Side-chain substitutions in a nanobody against an SCP2 domain

The target is an SCP2 domain-containing protein from Thermoprotei. The binder, a 112-residue nanobody, covers a hydrophobic patch formed largely by helices and bordered by polar loops. All structures and changes in binding described here are computed, and none is measured.

Target sequence: MVSLDLMKNIVEQANKNLSLKNELKGSPRIFQFKLEGEKPFYVAIKEDGSLELKEGEHSTPTATLSAKDEVMKDIIEGRLDGVQAFFRGQLKISGDVFAVQKLNTILSRLRK

Starting nanobody: EVQLVESGGGLVQAGGSLRLSCVASGIRVRDSLLAWYRQPPGNERDWVATIFGDETNYADSVKGRFTVSRDNAKNTLYLQMNSLEPEDTATYYCWDLRYNIWGQGTLVTVSS

The two are predicted to dock like this:
Amino acid sequence: MVSLDLMKNIVEQANKNLSLKNELKGSPRIFQFKLEGEKPFYVAIKEDGSLELKEGEHSTPTATLSAKDEVMKDIIEGRLDGVQAFFRGQLKISGDVFAVQKLNTILSRLRK
Amino acid sequence: EVQLVESGGGLVQAGGSLRLSCVASGIRVRDSLLAWYRQPPGNERDWVATIFGDETNYADSVKGRFTVSRDNAKNTLYLQMNSLEPEDTATYYCWDLRYNIWGQGTLVTVSS
Repeated sequence: MVSLDLMKNIVEQANKNLSLKNELKGSPRIFQFKLEGEKPFYVAIKEDGSLELKEGEHSTPTATLSAKDEVMKDIIEGRLDGVQAFFRGQLKISGDVFAVQKLNTILSRLRK
Repeated sequence: EVQLVESGGGLVQAGGSLRLSCVASGIRVRDSLLAWYRQPPGNERDWVATIFGDETNYADSVKGRFTVSRDNAKNTLYLQMNSLEPEDTATYYCWDLRYNIWGQGTLVTVSS
């Protein structure tokens, strides 16, 4: 299972969570994922707070996250802290890095 | 305790320049990912610029006009803002990734 498959699951669960959707409303963001050896994809938080996943590259992402697929899987599943991964050089982040805190909140909420 | 304190804001005419400072304590700016954000009146907080190591990144709206830098000896982050426009009117904040800490902000008003 690759990070794309894990994130599809996350997006599906997030869209079923009305509390999370209301929390994300009004603050649209686009997270671009670039993973070694895998197809790129992005996740958009839309104006209404719903999430959308699309394969490929967005032209104007809010933030771009780059890593090996194994590293990103560990971050999505909570085995590796994303901030620690960044400072260890395992994760590269560009753009609006604070937006990644919003992504981390989504992941943490949905793992439980 | 990690603390960030911004200063240098004020009233300036369009076309003018200002330099903002963010003095850090509890962290070393040399080892930190630090960023400038701004919140225009009545709007969401927008990303402006990020610095980590030798890498800097800028929002498209400020490229070529704003420069982020740091002075490791003074443990201070700077934002040099040139060719200011009324759209640059905002409260400017510095932010640290590791601890997710914001400063109190410094107000910049650009008059036409």

Numbering is sequential along each chain and follows no antibody scheme. Every substitution is in the nanobody, and each trial is compared with the parent sequence, the best design up to that point.

Trial 1 is p.Leu33Asp/p.Arg98Tyr. In CDR1, Leu33 rests against target Phe86 and Val97, while Arg98 in CDR3 lies on target Phe87. The variant is predicted to bind far worse, and no reliable pose emerges. Burying a carboxylate among hydrophobic groups is a plausible cost, although the tyrosine may contribute too.

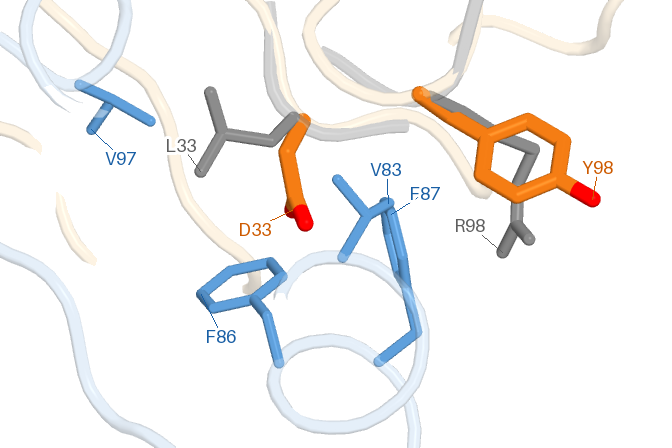
p.Leu33Asp/p.Arg98Tyr overlaid on the parent pose near target Phe86, Phe87 and Val97, with old side chains gray, new ones orange and target residues blue. In every panel, a dashed line is a polar contact in that particular model; the text goes by what most predictions agree on, which may be fewer bonds.

Trial 2, p.Gly53Arg, changes a CDR2 glycine that has no consistent contact with the target. It underperforms badly in silico, leaving the binding mode uncertain. The contacts offer no explanation.

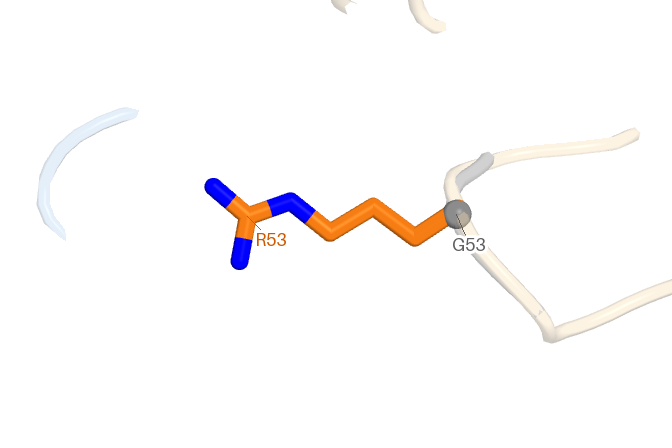
p.Gly53Arg overlaid on the parent pose, with no target residue close enough to draw.

Trial 3 is p.Asp31Gly/p.Phe52Ile. Asp31 in CDR1 only grazes target Phe87, whereas Phe52 in CDR2 sits against both Phe86 and Phe87 of the target. This design is expected to be a much weaker binder and cannot be placed with confidence. Isoleucine may miss the ring-to-ring packing, or glycine may loosen CDR1.

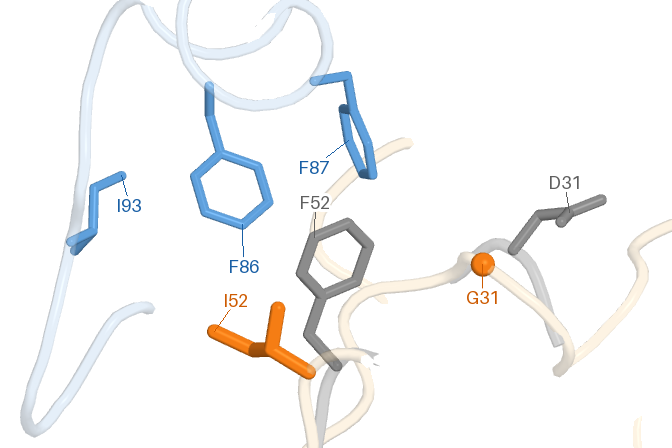
p.Phe52Ile/p.Asp31Gly overlaid on the parent pose beside target Phe86, Phe87 and Ile93.

Trial 4 is p.Gly53Arg/p.Leu97Phe. Gly53 has no regular partner, and Leu97 in CDR3 nestles among target Val83, Phe86, Phe87 and Val97. The pair is predicted to stabilize the complex and is carried forward. Phe97 keeps all four partners, while Arg53 finds none. Nanobody Trp47 and Thr50 gain hydrogen bonds to the backbone of target Gly95, and Asn100 stops packing against target Gln101. Since Arg53 alone was unfavorable, the gain probably comes from the phenyl ring filling this hydrophobic pocket more fully.

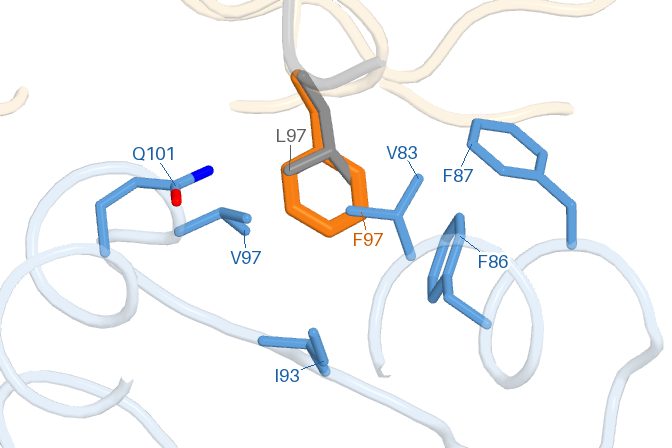
p.Leu97Phe among target Val83, Phe86, Phe87, Ile93, Val97 and Gln101.

Trial 5, p.Ser32Asn/p.Phe52Trp, alters a CDR1 serine with no lasting target contact and the ring lying on target Phe86 and Phe87. The result outperforms in silico and becomes the parent sequence. Trp52 retains both partners, Asn32 brushes target Phe87, and nanobody Asn57 gains a hydrogen bond to the target's Gly95 backbone. The broader indole may cover the phenylalanines better, but neither substitution is tested alone.

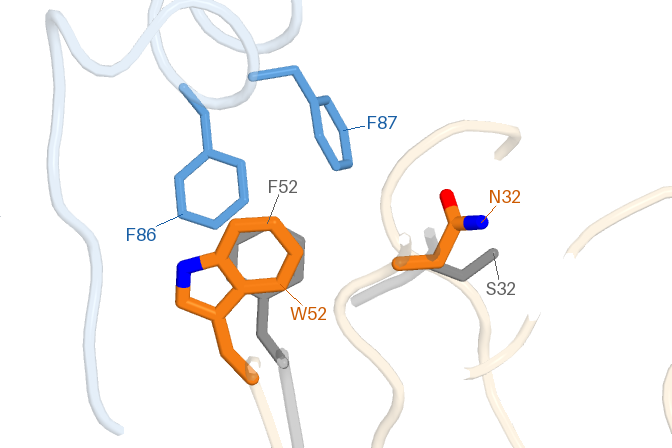
p.Phe52Trp/p.Ser32Asn next to target Phe86 and Phe87.

Trial 6 is p.Asn57Tyr/p.Asn100Ser. In the current parent, Asn57 in CDR2 hydrogen-bonds to the backbone of target Gly95, and Asn100 in CDR3 to target Gln101. Predicted binding is far worse, with no dependable pose. Tyrosine may be too bulky for the first site, or serine too short for the second.

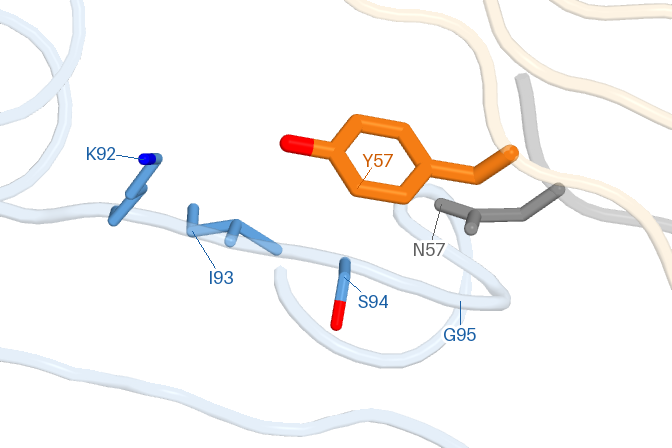
p.Asn57Tyr beside target Lys92, Ile93, Ser94 and Gly95.

Trial 7 is p.Phe97His/p.Asn100Arg. Phe97 now touches target Ile93 as well as Val83, Phe86, Phe87 and Val97, and Asn100 bonds to target Gln101. The substitutions are predicted to destabilize the complex severely, and the model settles on no clear arrangement. A polar imidazole probably suits the greasy pocket poorly, and the long, charged arginine could add to the cost.

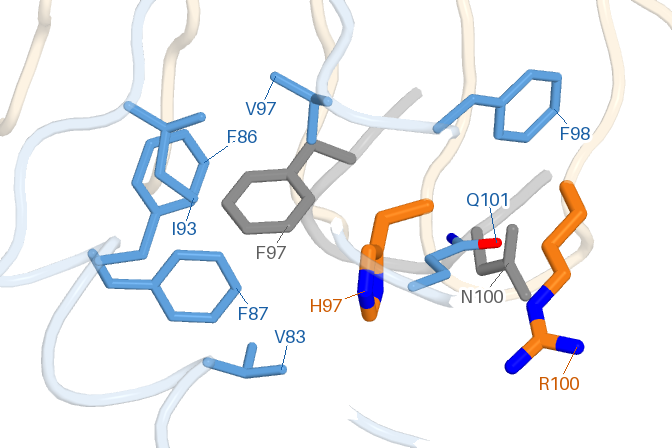
p.Phe97His/p.Asn100Arg with target Val83, Phe86, Phe87, Ile93, Val97, Phe98 and Gln101.

Trial 8, p.Phe97Ala, removes the ring from those same five hydrophobic target residues. The variant is expected to be a far weaker binder. Ala97 makes no persistent contact, and nanobody Asn57 loses its bond to target Gly95. A methyl group presumably leaves the pocket empty, which suggests that position 97 anchors the interface.

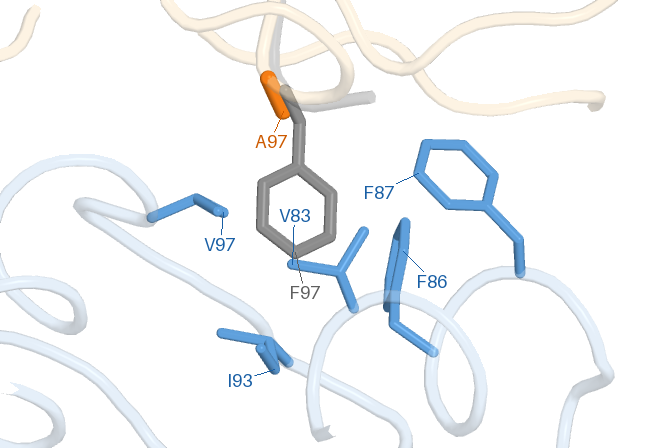
p.Phe97Ala facing target Val83, Phe86, Phe87, Ile93 and Val97.

Trial 9 is p.Trp52Phe/p.Trp95Met. Trp52 covers target Phe86 and Phe87, and Trp95 in CDR3 leans on target Val97 and Phe98. In silico, this design underperforms by a wide margin and yields no trustworthy pose. Both replacements shrink the aromatic surface, a likely cause, though their shares cannot be separated.

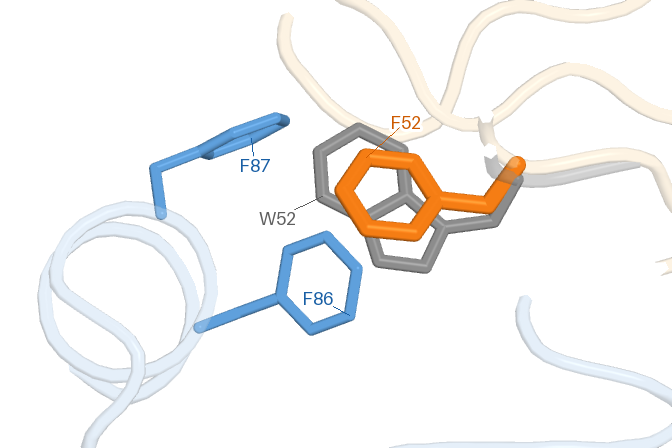
p.Trp52Phe overlaid on the parent pose at target Phe86 and Phe87.

Trial 10 is p.Thr50Gly/p.Arg98Ser. Thr50 in CDR2 hydrogen-bonds to the target's Gly95 backbone, and Arg98 lies against target Phe87. The variant is predicted to bind much worse. It adopts a different pose, in which Gly50 skims target Phe87 and Ser98 only grazes target Phe98 and Gln101. Losing the hydroxyl, the long arginine side chain or both may remove support for the original orientation.

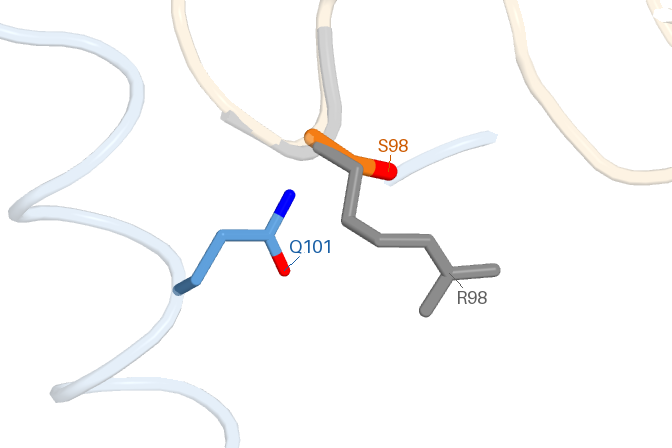
p.Arg98Ser near target Gln101, with the old binder overlaid on the new pose.

Trial 11, p.Arg98Tyr/p.Asn100Tyr, replaces the CDR3 residues that meet target Phe87 and Gln101, respectively. A much weaker binder is expected, and its placement is unresolved. The rigid rings may crowd this edge of the interface or fail to reproduce the packing and hydrogen bond they replace.

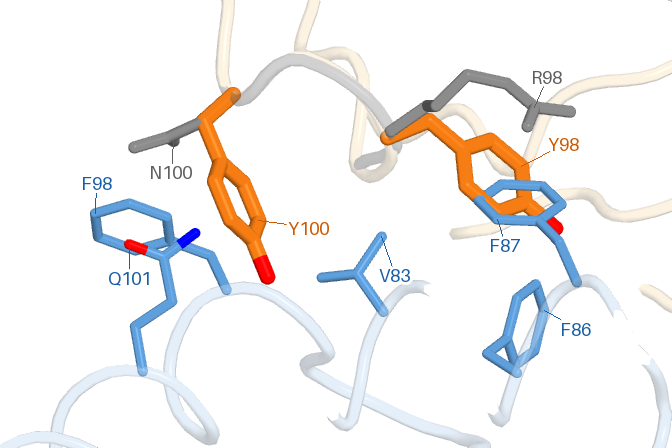
p.Asn100Tyr/p.Arg98Tyr overlaid on the parent pose near target Val83, Phe86, Phe87, Phe98 and Gln101.

Trial 12 is p.Asn100Asp, at the amide that bonds to target Gln101. It is predicted to destabilize the complex greatly. Asp100 makes only glancing contact with target Phe98 and Gln101, while nanobody Trp95 and Phe97 now press on that glutamine. Thr50 and Asn57 lose their bonds to target Gly95, and nanobody Glu55 loses a salt bridge to target Lys92. Aspartate has nearly the shape of asparagine, so its charge or its inability to donate a hydrogen bond is the likely cause.

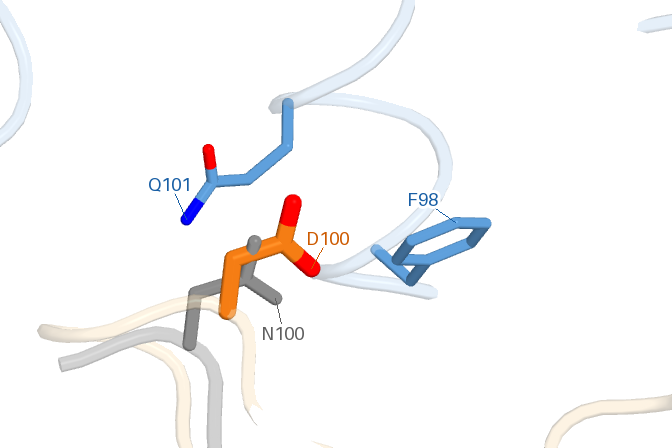
p.Asn100Asp beside target Phe98 and Gln101.

Trial 13 is p.Asn57Glu, at the amide that bonds to the backbone of target Gly95. The variant is predicted to bind better and becomes the parent sequence. Glu57 keeps that bond and adds packing against target Ser94, although the bond from Thr50 to target Gly95 and the salt bridge from Glu55 to target Lys92 disappear. A longer, flexible side chain that accepts hydrogen bonds may fit this exposed backbone more comfortably.

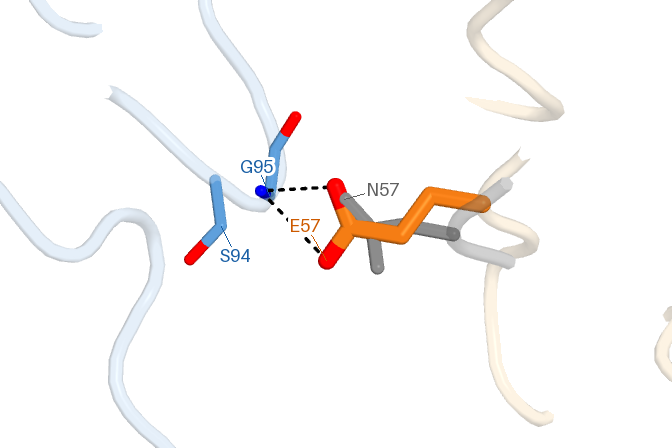
p.Asn57Glu at target Ser94 and Gly95.

Trial 14 is p.Leu33Ile/p.Trp95Arg. Leu33 contacts target Phe86 and Val97, and Trp95 contacts target Val97 and Phe98. The design underperforms heavily in silico, without a credible pose. Arginine would bring charge into a hydrophobic contact, and the different branching of isoleucine may also disturb the fit.

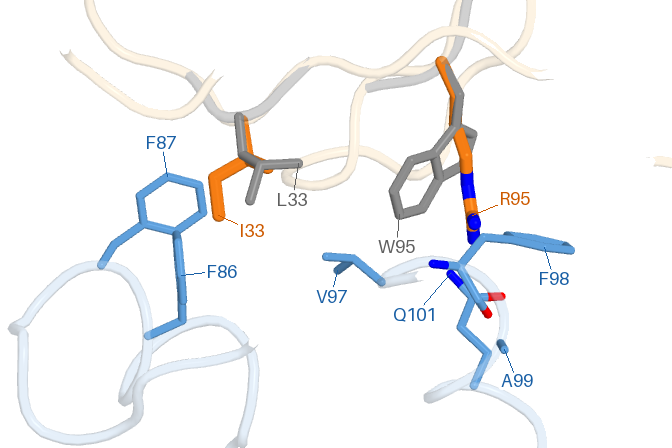
p.Leu33Ile/p.Trp95Arg overlaid on the parent pose near target Phe86, Phe87, Val97, Phe98, Ala99 and Gln101.

Trial 15 is p.Trp52Phe/p.Glu57Ser. Trp52 rests on target Phe86 and Phe87, while Glu57 engages target Ser94 and Gly95. This variant is expected to be a weaker binder. Phe52 keeps both aromatic partners, but Ser57 scarcely reaches target Gly95, and nanobody Thr50 regains its bond there. The shorter reach at 57, the smaller ring at 52 or both could account for the decline.

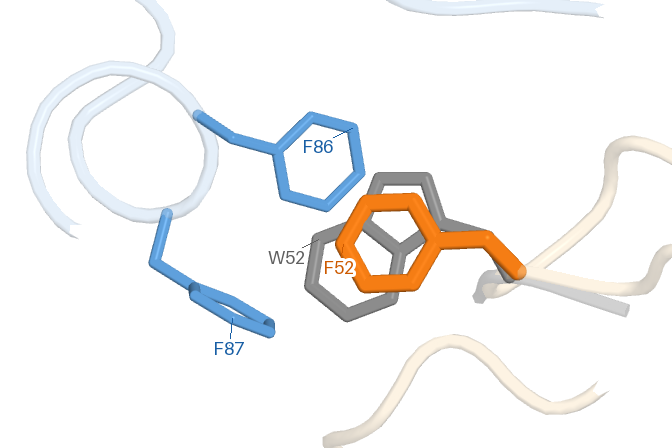
p.Trp52Phe against target Phe86 and Phe87.

Trial 16 is p.Glu57Arg/p.Phe97Tyr. Glu57 lies along target Ser94 and bonds to target Gly95, and Phe97 occupies the hydrophobic pocket. The pair is predicted to bind far worse, and no convincing pose is found. Arginine's side chain cannot accept a hydrogen bond, and tyrosine may bury an unpaired hydroxyl; either could be responsible.

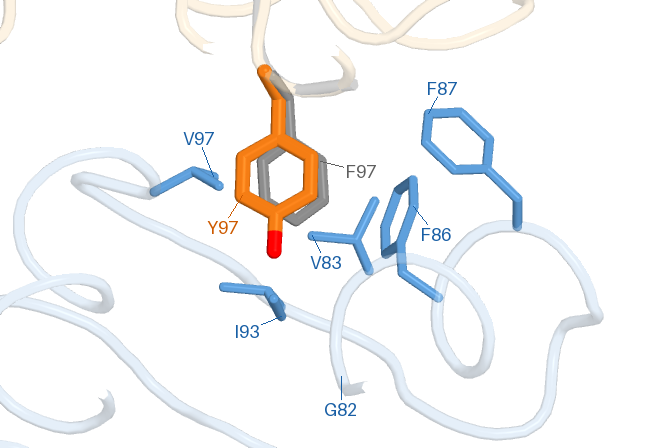
p.Phe97Tyr overlaid on the parent pose among target Gly82, Val83, Phe86, Phe87, Ile93 and Val97.

The best design overall comes from trial 13 and carries p.Ser32Asn/p.Phe52Trp/p.Gly53Arg/p.Asn57Glu/p.Leu97Phe. It is predicted to bind far better than the starting nanobody, with a confidently modelled interface.

Final nanobody: EVQLVESGGGLVQAGGSLRLSCVASGIRVRDNLLAWYRQPPGNERDWVATIWRDETEYADSVKGRFTVSRDNAKNTLYLQMNSLEPEDTATYYCWDFRYNIWGQGTLVTVSS

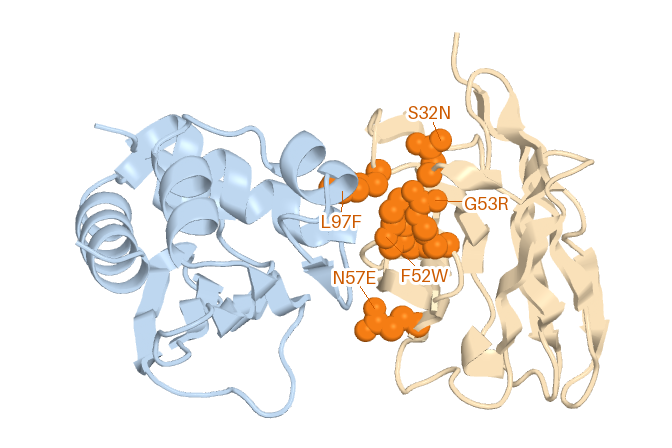
The whole final complex, with the target pale blue, the nanobody pale orange and side chains that differ from the start as orange spheres.

For this target, the predictions favor a hydrophobic, largely aromatic core. The clearest preference is for phenylalanine at nanobody position 97, set among target Val83, Phe86, Phe87, Ile93 and Val97. Around it, Trp52 covers target Phe86 and Phe87, Trp95 meets target Val97 and Phe98, Leu33 meets target Phe86 and Val97, and Arg98 lies on target Phe87. The evidence for these four comes only from paired substitutions.

At the rim, the predictions favor glutamate at 57 for target Ser94 and Gly95, and a neutral asparagine at 100 for target Gln101. The nanobody framework also contributes, though it is never varied: Tyr37 hydrogen-bonds to target Asp96 and the Phe98 backbone, Glu44 engages target Ser27 and Arg29, Trp47 lies on target Gly95 and Asp96, and Trp102 rests on target Phe98.

The predictions argue against a tiny side chain at 97 and aspartate at 100. Less directly, they discourage polar rings at 97, charges at 33 or 95, and smaller side chains at 52 or 57.